Minibinder design against the DUF305 domain-containing protein of Falsirhodobacter sp. alg1

Target sequence: MLIKKTTLAAVMTVLVASPVVAQSSMEHSGHMQGSMADHMDVMQTMMHSMDHLPSTGNADADFLLMMIPHHQSAIDMAKVELEQGEDPETREMAEKIISAQQDEITGMKAMLDRLGFEAPE

Starting binder, 75 residues: DDDDEEEETFEEMMERFARAILDGDDRDEIRELMREIMQFMADSDNGGFYFQAFWDFLFVLMMLRRARRRRRRRS

The two are predicted to dock like this:
């Protein structure tokens, strides 16, 4: 199975796991625990959403239902960057990620509706 | 000897995590494994690569988990 790698996922990885972020976390243990908890919460929220998806038996609908929480997790990771990041270029990229991913989610929900399936959330 | 006990590799952590996702359903156990993996990344000079790999792997595991549930229903 091929994993879809998006430019947005690669950007999120650079933002979250950069050497600067990692070292800052070590120097600010209290903040580091909170930031790590935020990233874990994003991933567990994605997993929770995917676990509670209805099984439709329609390949197109099942694809869309999985992609929506995946896109939402990228948005949530970008929001974590906006909460803790200070680099203007990185923050600008996080804002673009949120906007683009939200537009795609809106489109995928419209596709589900057209196909006769209820969108999650 | 005691000082040179082999540390778990990233691949071994990913294998344990995969088993928890595919064969298990304990949300608290899965979160604890995520914490271990996140700590490994925080301690690594290459944390960005590991974070991206972990996130991609998690998504693939959830796709595989869903596919396995579909096959069971068809059987």
């Amino acid at each position: 199975m091929l994993i879809k790698k998006t430019t947005l996922a690669a950007v999120m990885t650079v933002l979250v796991a950069s050497p600067v972020v990692a070292q800052s976390s070590m120097e600010h243990s209290g903040h580091m625990q909170g930031s790590m908890a935020d990233h874990m919460d994003v991933m567990q929220t994605m997993m929770h959403s995917m676990d509670h998806l209805p099984s439709t038996g329609n390949a197109d609908a099942d694809f869309l239902l999985m992609m929506i929480p995946h896109h939402q997790s990228a948005i949530d990771m970008a929001k974590v960057e906006l909460e803790q990041g200070e680099d203007p270029e990185t923050r600008e990229m996080a804002e673009k990620i949120i906007s683009a991913q939200q537009d795609e989610i809106t489109g995928m929900k419209a596709m589900l509706d057209r196909l006769g399936f209820e969108a999650p959330e | 000897d005691d000082d040179d006990e082999e540390e778990e590799t990233f691949e071994e952590m990913m294998e344990r995590f995969a088993r928890a996702i595919l064969d298990g359903d304990d949300r608290d156990e899965i979160r604890e494994l995520m914490r271990e993996i996140m700590q490994f990344m925080a301690d690594s000079d290459n944390g960005g690569f590991y974070f991206q790999a972990f996130w991609d792997f998690l998504f693939v595991l959830m796709m595989l988990r869903r596919a396995r549930r579909r096959r069971r229903r068809r059987s």

The site is a largely helical surface rich in methionine, a flexible, nonpolar side chain. Binder helix 2 rests M34 and M38 against target M40 and M43. Binder helix 3 lays F51, F54, W55, L58, F59, M62 and M63 across a patch that includes target M43, M46, M47, M50, M66, M67, H70 and M77. Further along that helix, arginines form salt bridges with target D51 and D62. All structures here are computer models, and the effects on binding are predicted from them rather than measured.

Trial 1 applies Q52M/L58K to the starting design and is predicted to be strongly deleterious. Binder Q52 has no stable partner, whereas L58 sits among target M43, M46 and M47. The variant cannot be placed reliably on the target. Burying a charged lysine among methionines is a likely cause, though the two changes are not separated.

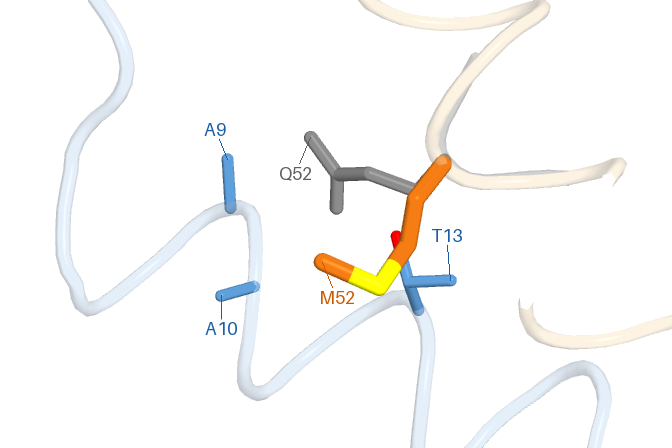
Q52M overlaid on the earlier pose, with the old side chain in gray, the new one in orange and target A9, A10 and T13 in blue. Here and below, any dashes link polar atoms that lie close in one sampled model; the discussion ignores those that don't recur across predictions.

Trial 2, R68L/R70Q, is predicted to improve binding. On binder helix 3, position 70 trades a salt bridge to target D62 for a hydrogen bond and packing with target S55, while the new L68 just grazes target M1. The binder shifts, bringing its F10 and L22 against target M12 and I3, so part of the benefit may come from engaging helix 1. This becomes the running best.

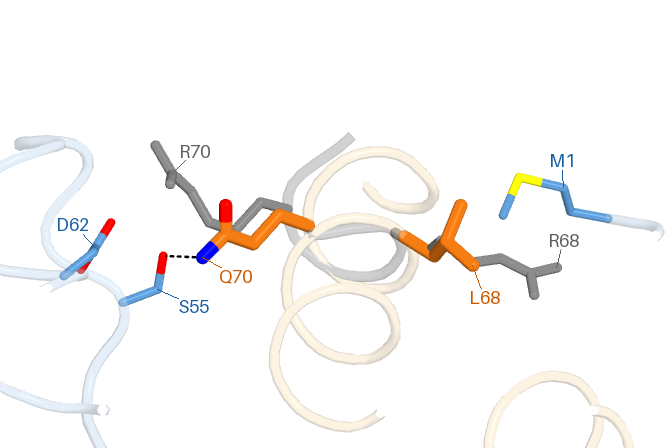
R68L/R70Q with target M1, S55 and D62, the old binder overlaid on the new pose.

In trial 3, R31E/F59I is predicted to weaken binding greatly. Reversing the charge at binder position 31 removes a salt bridge to target D41 and a hydrogen bond to target Q44. The smaller I59 keeps target H70 and reaches M46, but loses M50, M66 and M67. Either loss could account for the result.

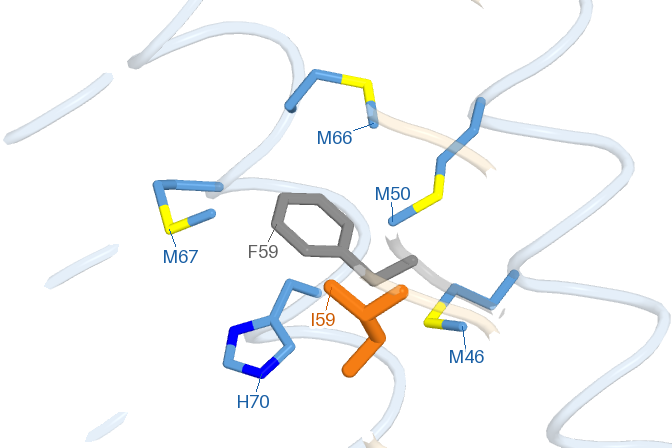
F59I with target M46, M50, M66, M67 and H70.

Trial 4, F49R/Q70R, is predicted to be neutral. Binder position 49 lets go of target V16, and the restored R70 lies against target S55 without the hydrogen bond. The pose moves, and helix 1 adds contacts with target L8 and M12, which may offset these losses. The running best is unchanged.

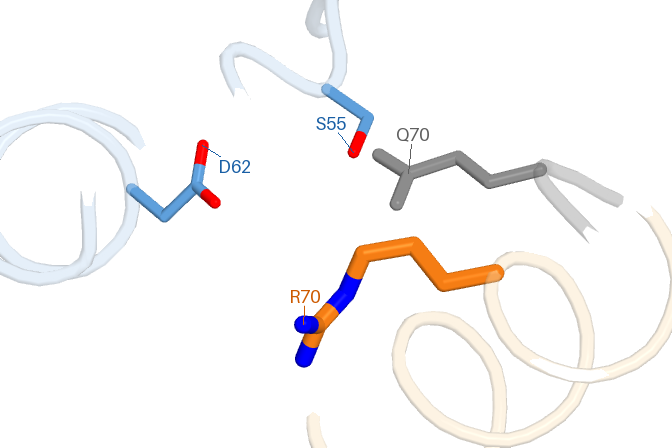
Q70R with target S55 and D62.

Trial 5 introduces W55Y/F59H, which underperforms badly in silico. In the running best, binder W55 covers target M43, A74 and M77 and hydrogen-bonds to S73, while binder F59 fits among target M50, M66, M67 and H70. The variant has no dependable bound pose. Both replacements are aromatic, which suggests that ring size and hydrophobicity matter at one or both positions.

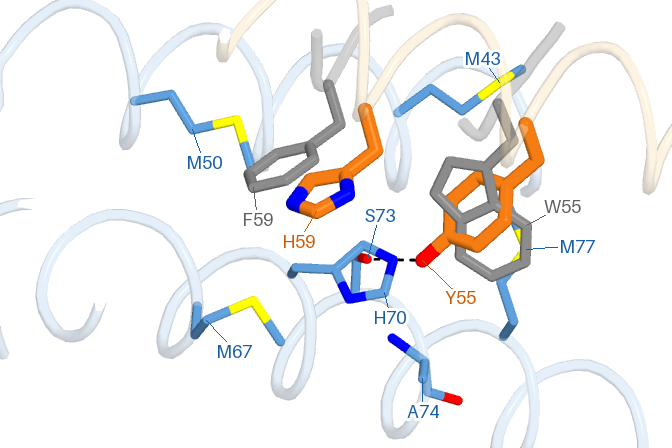
W55Y/F59H with target M43, M50, M67, H70, S73, A74 and M77.

For trial 6, F10N/Q52S is predicted to leave binding about the same. Binder position 10 loses its packing against target M12, and position 52 its faint touch on target V21. The pose adjusts, and neither contact appears essential. The changes are not kept.

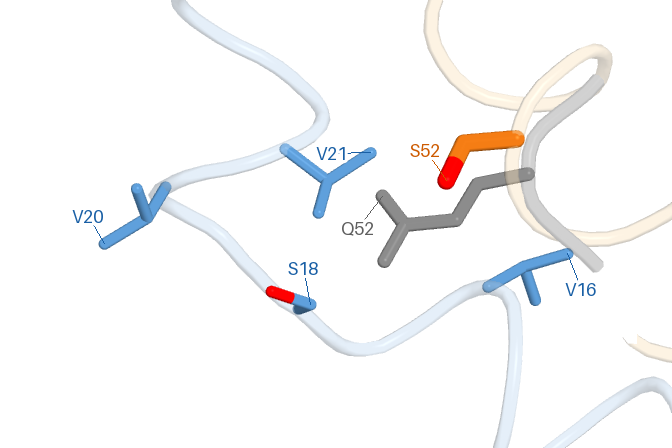
Q52S with target V16, S18, V20 and V21.

Trial 7, D56E/R66Y, is predicted to strengthen binding. One methylene longer than aspartate, binder E56 stays on target L15, touches S18 and gains a hydrogen bond to H70. Binder Y66 keeps a hydrogen bond to the target P54 backbone, lies against target L53 and M66, and hydrogen-bonds to target D62. A ring bearing a hydroxyl plausibly suits this partly nonpolar, partly acidic edge. Both changes carry forward, with their separate contributions unknown.

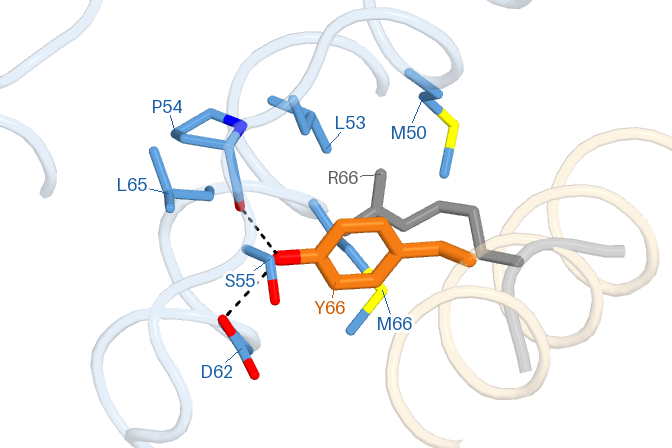
R66Y with target residues including L53, P54, D62 and M66.

In trial 8, M41I/L64E is predicted to be beneficial. Binder position 41, on helix 2, has no lasting target contact before or after, and E64 only brushes target I3. Packing elsewhere is both gained and lost, so the contacts do not clearly explain the result. The pair joins the running best.

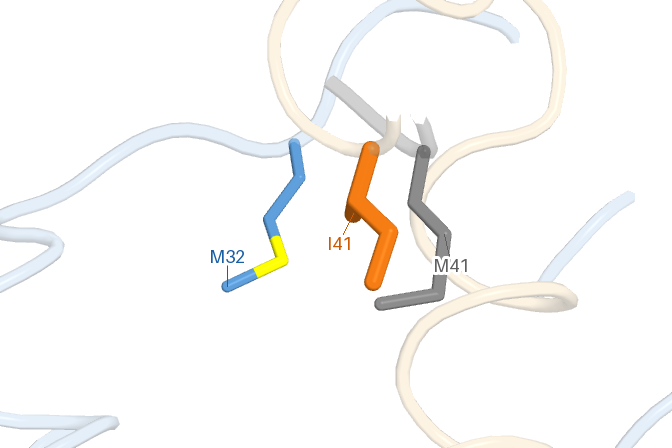
M41I with target M32.

Trial 9, F54V/E56Y, is predicted to impair binding severely. Binder V54 still meets target M43, though valine offers less surface than phenylalanine. Binder Y56 stays on target L15 but gives up the hydrogen bond to H70. Thinner packing and the missing polar contact may both contribute.

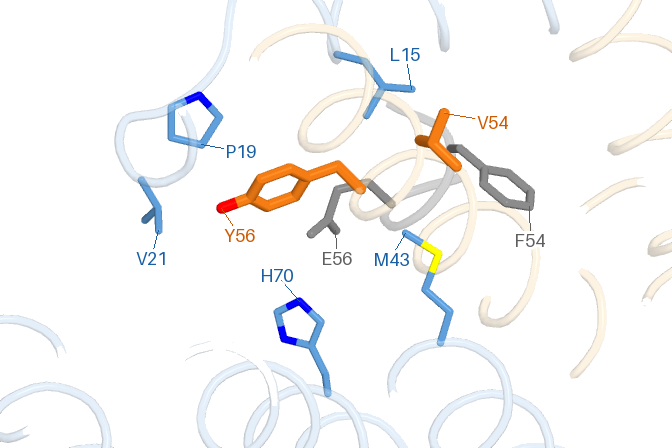
F54V/E56Y with target L15, P19, V21, M43 and H70.

With I41M/L58F, the trial 10 variant is predicted to bind much more weakly. The restored binder M41 remains out of contact. Binder F58 retains target M43 and M46 but loses M47, and nearby packing rearranges. The ring may fit poorly where leucine sat, although an indirect cost of reverting position 41 cannot be excluded.

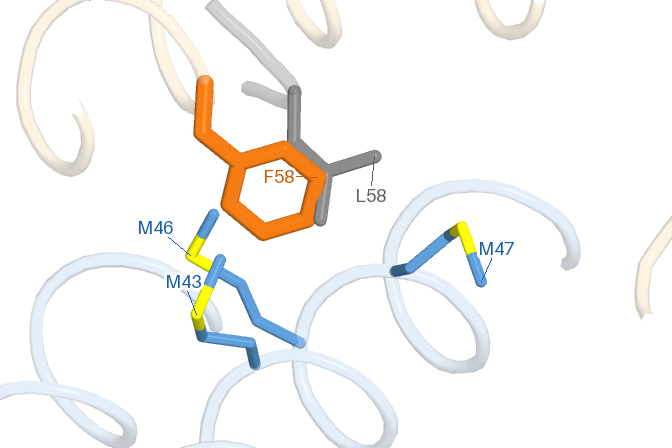
L58F with target M43, M46 and M47.

Trial 11, F51L/R73E, outperforms the running best in silico. Binder L51 keeps target H39 while releasing M43 and M77, and E73 turns a marginal contact with target S55 into a hydrogen bond. That bond may help, as may reduced charge repulsion within the binder's arginine-rich tail. The ring at position 51 appears dispensable in this pairing. Both changes are retained.

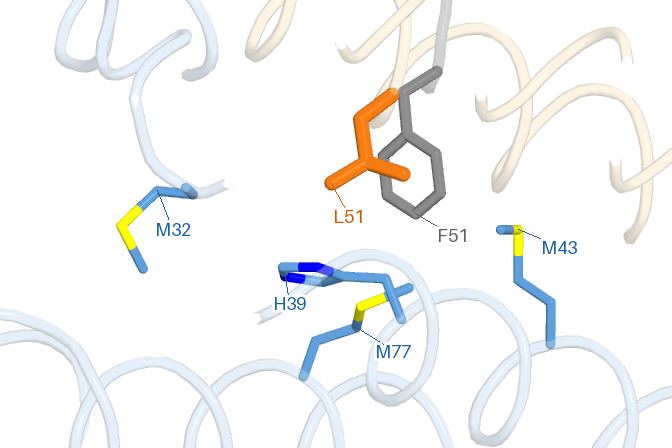
F51L with target M32, H39, M43 and M77.

In trial 12, E56A/F59L is predicted to be deleterious. Alanine at binder position 56 cannot form the side-chain hydrogen bond to target H70. Binder L59 touches that histidine but no longer reaches target M46, M50 or M67. The pose shifts, and binder W55 loses its hydrogen bond to target S73, so shortening these side chains seems to unsettle their neighbor too.

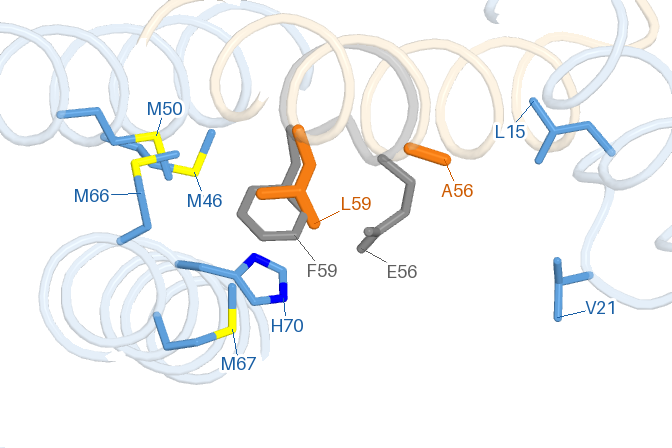
E56A/F59L with target residues including L15, M46, M50, M67 and H70.

Trial 13, E56Q/F57M, is predicted to weaken binding. Binder Q56 is close to glutamate in size yet loses the hydrogen bond to target H70, hinting that the carboxylate matters. Binder F57 lies against target L8, V11 and L15, whereas M57 holds no consistent contact, which offers an equally plausible explanation.

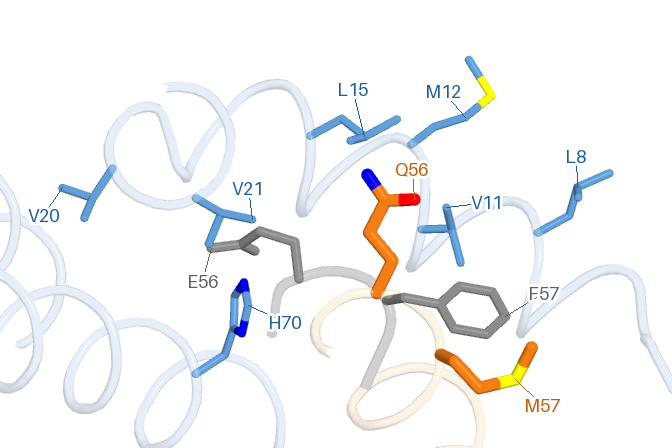
E56Q/F57M with target residues including L8, V11, L15 and H70.

For trial 14, A42L/L58F underperforms by a wide margin in silico. Binder L42 extends from target M36 to M32 and Q33, and F58 keeps the same methionine partners as leucine. However, the hydrogen bonds from binder W55 to target S73 and from binder E56 to target H70 disappear. The added bulk may prevent helix 3 from seating properly.

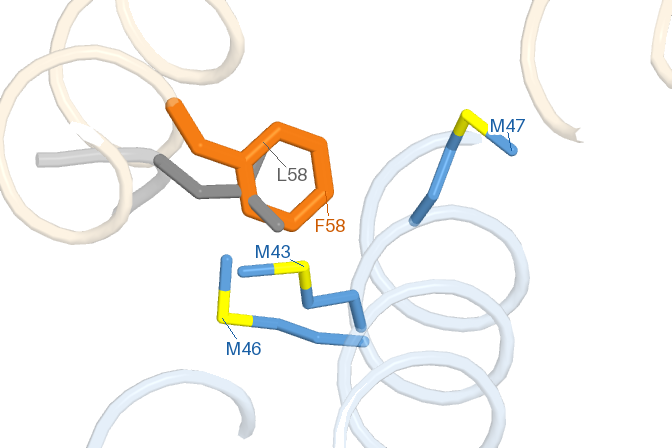
L58F with target M43, M46 and M47.

Trial 15, E56P/E64D, is predicted to impair binding sharply. Binder E64 has no regular partner in the running best, while E56 contacts target L15 and H70. Modelling finds no convincing placement for the variant. Proline removes the carboxylate and lacks the backbone NH that helical hydrogen bonding needs, so it probably distorts the main binding helix.

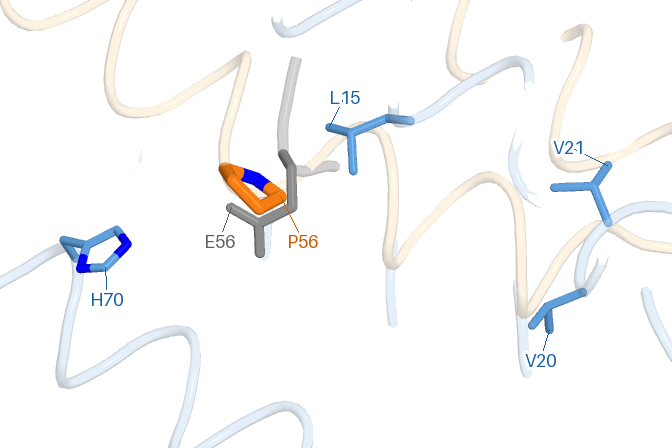
E56P with target L15, V20, V21 and H70.

In trial 16, the F57M/R65F variant is predicted to bind far more weakly. Binder M57 keeps target V11 but loses L8 and L15. Binder F65 exchanges a salt bridge to target D51 for packing against M50. The pose moves, and binder E56, L58 and F59 lose target H70, M47 and M50, respectively. New contacts elsewhere apparently do not compensate.

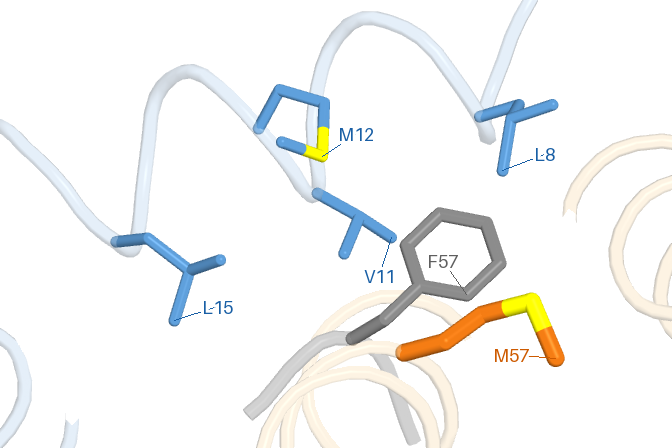
F57M with target L8, V11, M12 and L15.

The overall best is the trial 11 design, which carries M41I/F51L/D56E/L64E/R66Y/R68L/R70Q/R73E. It is predicted to bind far more tightly than the start, and its interface is modelled with confidence.

Final sequence: DDDDEEEETFEEMMERFARAILDGDDRDEIRELMREIMQFIADSDNGGFYLQAFWEFLFVLMMERYALRQRRERS

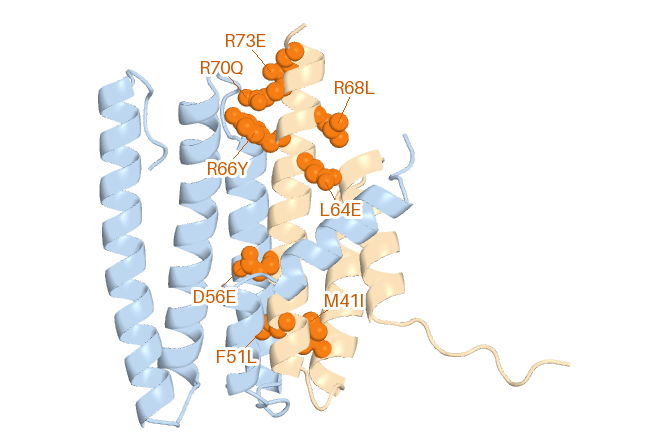
The final complex, with the target in pale blue, the binder in pale orange and the side chains that differ from the start as orange spheres.

The predictions favor a binder whose helix 3 fits closely into the target's methionine-rich surface, supported by binder M34 and M38 on helix 2. Because every trial pairs two changes, the preferences at single positions are inferences. At the center, they favor large hydrophobic aromatics, W55 and F59, with leucine at binder position 58 against target M43, M46 and M47. Binder F54 adjoins this core, and F57 extends it to target L8, V11 and L15.

Around the core, the predictions favor well-placed polar groups: binder E56 toward target H70, binder R65 toward target D51, binder Y66 toward target P54 and D62, and binder Q70 and E73 beside target S55. Binder positions 10, 49, 51, 52 and 70 appear more tolerant. The changes to avoid are a positive charge or extra bulk at 58, smaller or more polar replacements for the aromatics at 54, 55, 57 and 59, loss of the glutamate at 56, and proline within the binding helix. Replacing binder R31 or R65 also calls for caution, since each was part of a pair predicted to weaken binding greatly.